Designing a small binder for a PilT domain protein

The target is a PilT domain-containing protein from Pseudanabaena sp. ABRG5-3, possibly just one domain of it.

Target sequence: MNRHFVLDNNILVSALLVKNSAPFWVIKKVEEMGVILYSEATLLELNQVLNRKKFIKYFTVEEKQEFIVKLIESAEFN

The design begins as a helical minibinder of 90 residues.

Starting sequence: MKKHSEREKRRMIQVVRLYLRLYKQDKPQLGKIFVKALERLVERFARRHKSERAAKIKELARLFYESVKGGDTASADEIAEKLMKELEAL

Structure prediction before any mutation:
Amino acid sequence: MNRHFVLDNNILVSALLVKNSAPFWVIKKVEEMGVILYSEATLLELNQVLNRKKFIKYFTVEEKQEFIVKLIESAEFN
Amino acid sequence: MKKHSEREKRRMIQVVRLYLRLYKQDKPQLGKIFVKALERLVERFARRHKSERAAKIKELARLFYESVKGGDTASADEIAEKLMKELEAL
């Protein structure tokens, strides 16, 4: 039986920003232990956060899209 | 259909519903994200479940991606409705 984990969007953003950071390893561990539980509302919020101007120099449009695509593929939405 | 296939079915339906409900509230870029995720999910599903319905779903997902990529919102919406019907029939 897989455990469901609810992660804050700031954890997801931080993990994307800095590889090998504590948030980065938290997500890797969570994926080993279970599945991230997500919602339509938090997905829309994440997309809006990642589109903020302050993140433009850290992410290409393609990197942002791939991150969200992988989340949609792997997470469970309630 | 086995329990694993039911989860795959539900995931694909979820992505189509997210497109139909939410992409119009945001930029075309968000629509592309949903259909790219759908195409990858459908490809995995079709490899595991070799049936006539799975092949039709794969074809519809490809057309859906092309419509969204090309900015043809009317075609994309029509294809999404067809996809939903096929997925619900799994």

The site is mostly helical. It combines the target's hydrophobic L43, L44, I68, V69 and I72 with its acidic E40, E66 and E73, and extends to a loop around F77. The binder meets it with its first two helices.

Structures and binding outcomes here are all computed predictions, not measurements. Each mutant carries one substitution and is compared with the template, the best design up to that point.

Does I33L give the binder better predicted affinity than the starting design has? Prediction: yes, far better. In the binder's second helix, I33 rests against the target's Q65 and I68. Leucine keeps both and adds V69, while binder F34 gains target F77 and binder A37 loses V69. Leucine branches farther from the backbone than isoleucine, a shape that probably suits this helix and surface better. I33L enters the template.

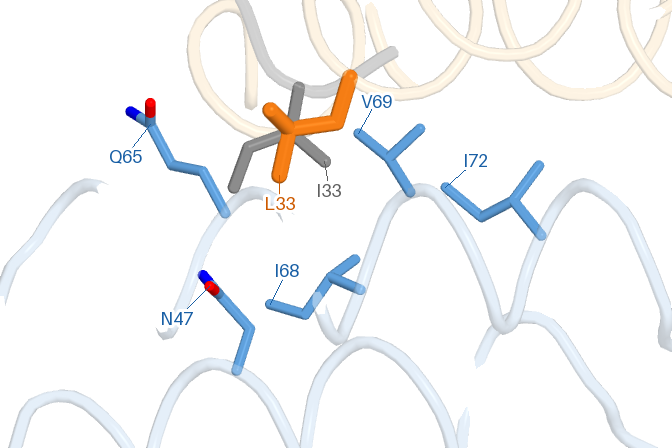
I33L near target Q65, I68 and V69, with the old side chain in gray, the new one in orange and target residues in blue. Each close-up shows one of several predicted models, with close polar atoms joined by dashes; the text counts only contacts that most of the models share.

Will F34A let the binder engage the target more strongly in the model? Prediction: yes, more strongly. In the second helix, F34 lies against target L43, I72 and F77, whereas alanine only grazes I72. Yet binder V15 and L18 now reach target I72 and L43, respectively, and binder R10 forms a salt bridge with target E76, although binder Q14 and L30 lose some packing. Removing the ring may let the first helix settle closer. The template takes on F34A.

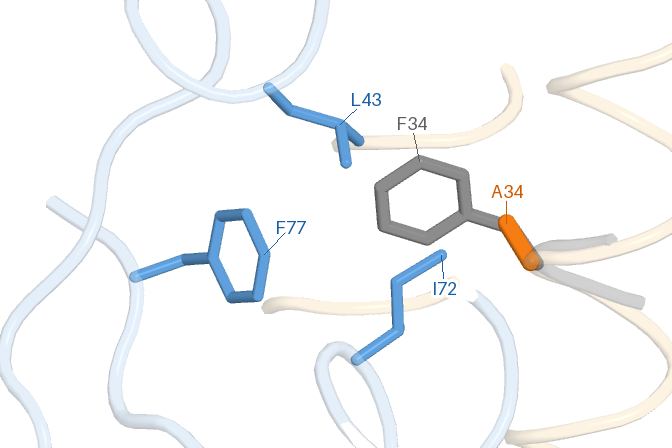
F34A beside target L43, I72 and F77.

Could R40F cost the binder some of its modelled grip? Prediction: no, the grip stays about as before. The binder's R40, in the second helix, forms salt bridges with target E66 and E73 and leans on V69 and E73. Phenylalanine keeps only the packing, so those bridges appear dispensable. The template keeps arginine.

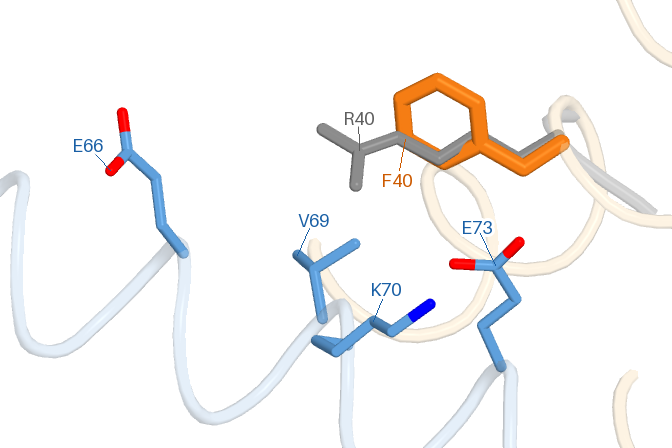
R40F near target E66, V69 and E73.

Does the R7V mutant weaken or strengthen the predicted association? Prediction: it does neither. R7, early in the first helix, merely brushes target N2, and valine makes no lasting contact. Binder R11 also loses its hydrogen bond to the backbone of target A75, at no evident cost. The substitution is set aside.

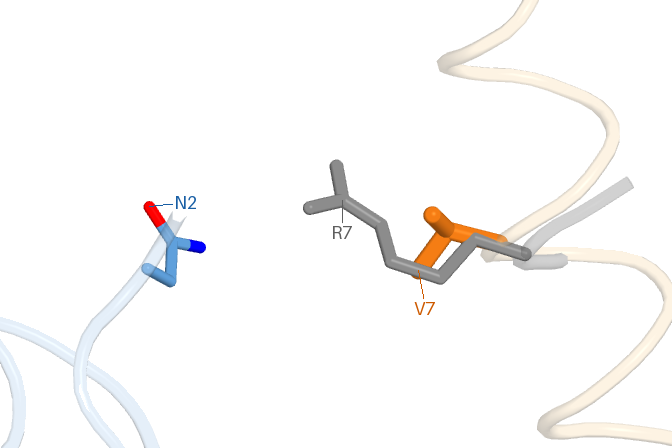
R7V near target N2.

Would L87I strengthen the binder's computed hold? Prediction: no, binding stays roughly where it was. This position in the fourth helix has no steady contact with the target as either residue. Binder R44 gains some packing against target E73, but the template stays the same.

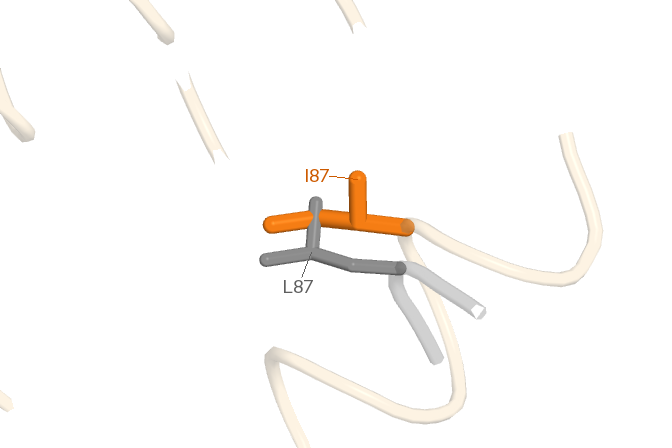
L87I, with no target residue close enough to be drawn.

Does A34H give better predicted affinity than the template has? Prediction: no, poorer affinity. Histidine presses on target I72, which alanine hardly reaches. However, binder L18 loses target L43 and I72, and binder R21 loses its packing on target E40. A ring here seems to hold the first helix away, so alanine stays.

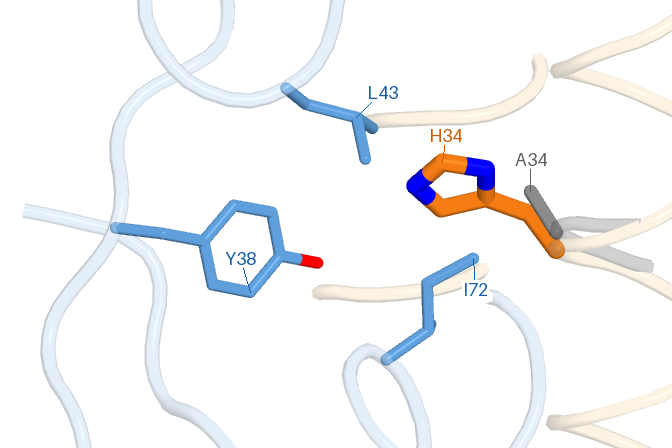
A34H among target Y38, L43 and I72.

Will R11Q make the modelled engagement stronger? Prediction: no, it is about as strong. From the first helix, R11 donates hydrogen bonds to the backbone of target E73 and A75 and rests on A75. The shorter glutamine only skims target E73 and S74. Those bonds apparently add little, and the template is unchanged.

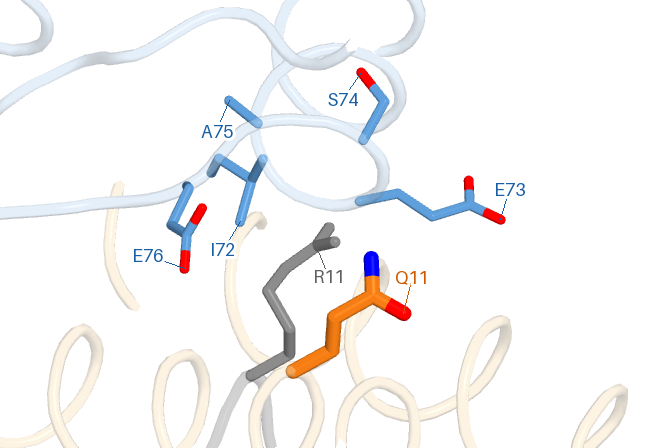
R11Q beside target E73, S74 and A75.

Could L33V loosen the predicted grip? Prediction: yes, the grip loosens. Valine touches the same target residues as leucine, Q65, I68 and V69, and binder L22 and L30 even gain target L44 and L43, respectively. The contacts alone do not explain the loss. Like isoleucine, though, valine branches right next to the backbone, which may fit poorly here. Leucine is retained.

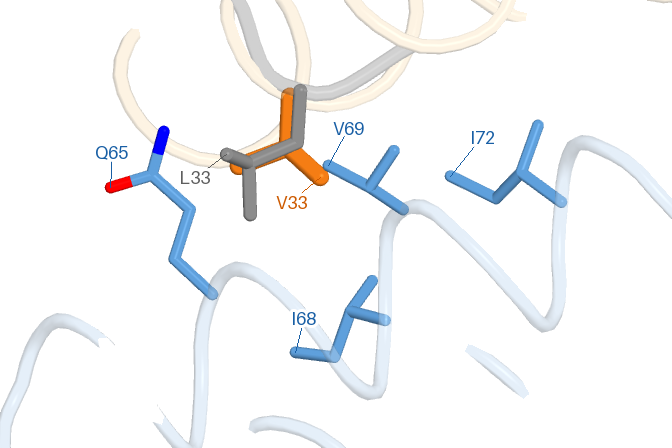
L33V facing target Q65, I68 and V69.

Does the A74K mutant weaken or strengthen the computed association? Prediction: neither. The binder's position 74 lies in the fourth helix, where neither alanine nor lysine makes steady contact with the target. The added positive charge presumably has no acidic partner within reach, and it is not kept.

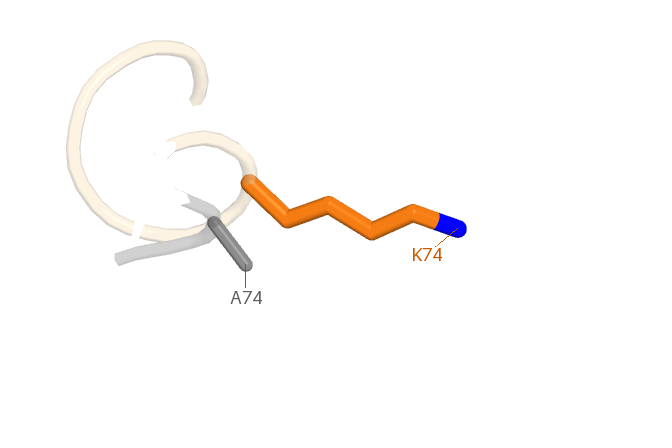
A74K, with no target residue near enough to appear.

Would L33N strengthen the modelled hold on the target? Prediction: no, it remains roughly the same. Asparagine lies against target I68 and V69, as leucine does, and replaces packing on Q65 with a hydrogen bond. Binder R11 loses its bond to the target's A75 backbone. Asparagine is polar but branches where leucine does, suggesting that shape matters more here than hydrophobicity. The template keeps leucine.

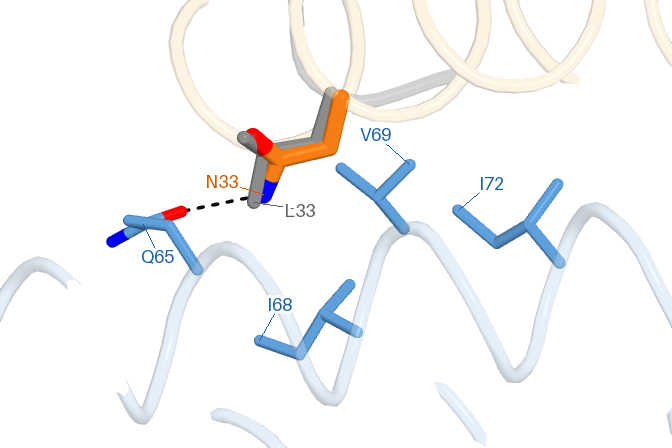
L33N facing target Q65, I68 and V69.

Does R21D improve on the template's predicted affinity? Prediction: yes, the affinity is better. In the first helix, R21 lies against target E40 and forms a salt bridge with it. Aspartate gives up both and puts a negative charge near that glutamate, while binder R11 loses its bond to the target's A75 backbone. Like charges normally repel, so these contacts do not account for the gain. R21D joins the template.

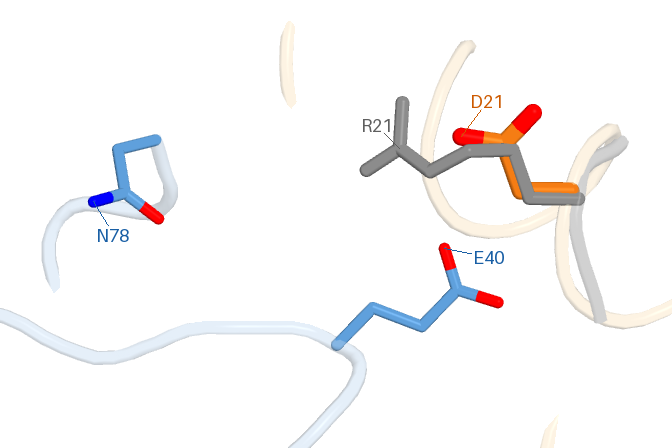
R21D near target E40 and N78.

Will A34D let the binder engage more strongly in the model? Prediction: no, far less strongly. Alanine sits just at the edge of target I72, and with aspartate the complex has no reliable arrangement from which to read contacts. A likely cause is the cost of burying a charge against a hydrophobic surface. Alanine remains.

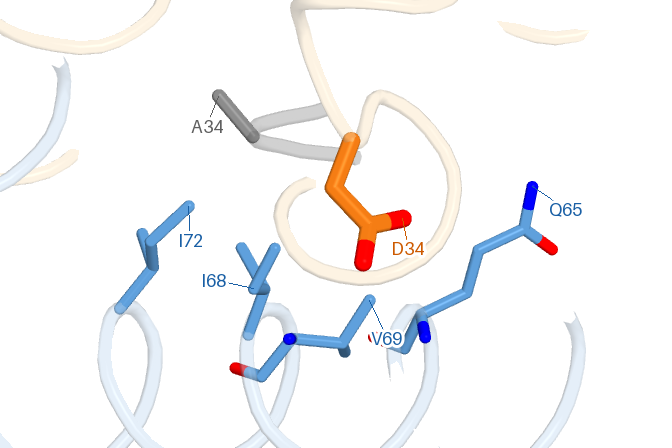
A34D laid onto the template's pose, near target I68, V69 and I72.

Could R7W cost the binder some predicted grip? Prediction: no, the grip is much as before. Tryptophan loses arginine's faint touch on target N2 and finds no steady partner, while binder R11 gains packing on target S74. With valine also neutral, this first-helix position seems peripheral. The template is left alone.

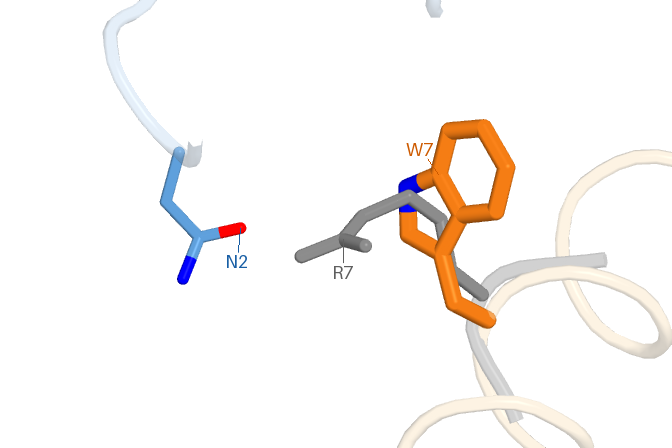
R7W near target N2.

Does the A37I mutant weaken or strengthen the modelled association? Prediction: it weakens it greatly. In the second helix, A37 nestles against target V69, I72 and E73. With isoleucine, no dependable placement of the binder emerges. The space probably fits a methyl group and little more, so the template keeps alanine.

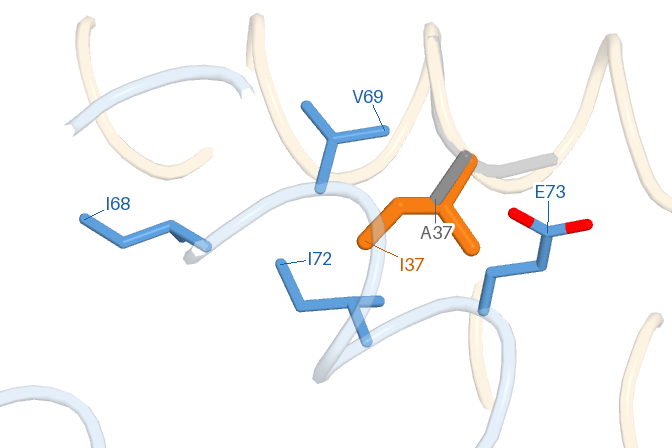
A37I laid onto the template's pose, near target V69, I72 and E73.

Would K27Q strengthen the computed hold? Prediction: no, binding is roughly unchanged. In the loop between the binder's first two helices, lysine and glutamine both rest on target L44. The contact likely relies on the carbon stretch they share more than on charge. Lysine stays.

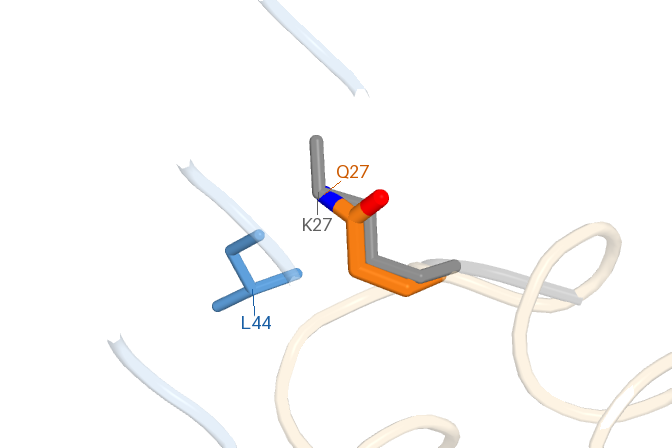
K27Q beside target L44.

Does L41K give better predicted affinity than the template has? Prediction: no, about equal affinity. In the second helix, L41 leans on target E73. Lysine preserves that contact and adds a hydrogen bond to the E73 backbone, while binder R11 gains a salt bridge with target E76. The cost of shedding water may offset these polar gains. The substitution is not adopted.

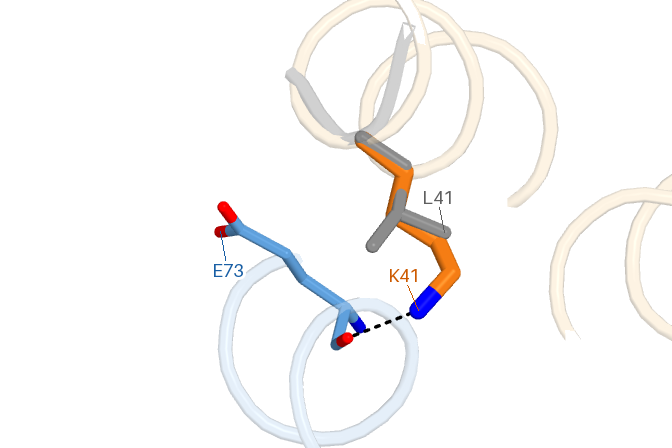
L41K beside target E73.

The best design overall carries I33L, F34A and R21D. It is predicted to bind far better than the starting design, through a confidently modelled interface.

Final sequence: MKKHSEREKRRMIQVVRLYLDLYKQDKPQLGKLAVKALERLVERFARRHKSERAAKIKELARLFYESVKGGDTASADEIAEKLMKELEAL

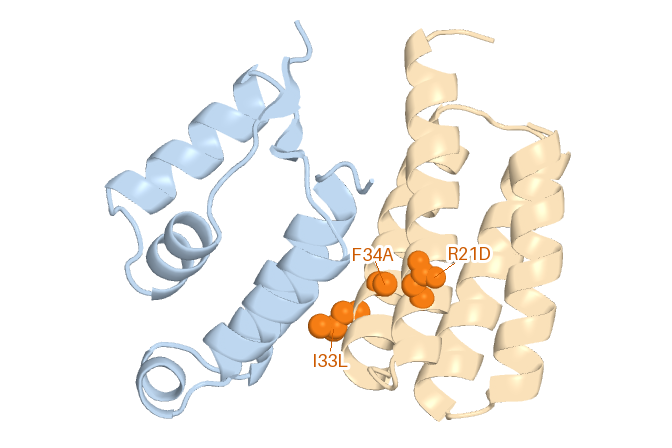
The final complex, with the target in pale blue, the binder in pale orange and the side chains that differ from the start as orange spheres.

For this target, the predictions favor a close fit against the hydrophobic surface of L43, I68, V69 and I72. On the binder's second helix, they favor leucine at 33, with asparagine about as good, and alanine at 34 and 37. The binder's V15, L18, L22 and L30 supply further hydrophobic packing, though none was varied. The choices to avoid are isoleucine or valine at 33, a ring or an acid at 34, and the bulk of isoleucine at 37.

Around that core, binder R10 pairs with target E76, binder R40 with target E66 and E73, and binder R44 with target E73, while binder Q14 and Q25 hydrogen-bond to the target's F77 backbone and E40, respectively. The polar contacts that were tested count for less than one might guess: binder positions 11, 27, 40 and 41 each accept a different side chain with little predicted effect, as do the outlying 7, 74 and 87. At binder position 21, the predictions even favor aspartate over a salt-bridging arginine, for reasons the contacts leave open.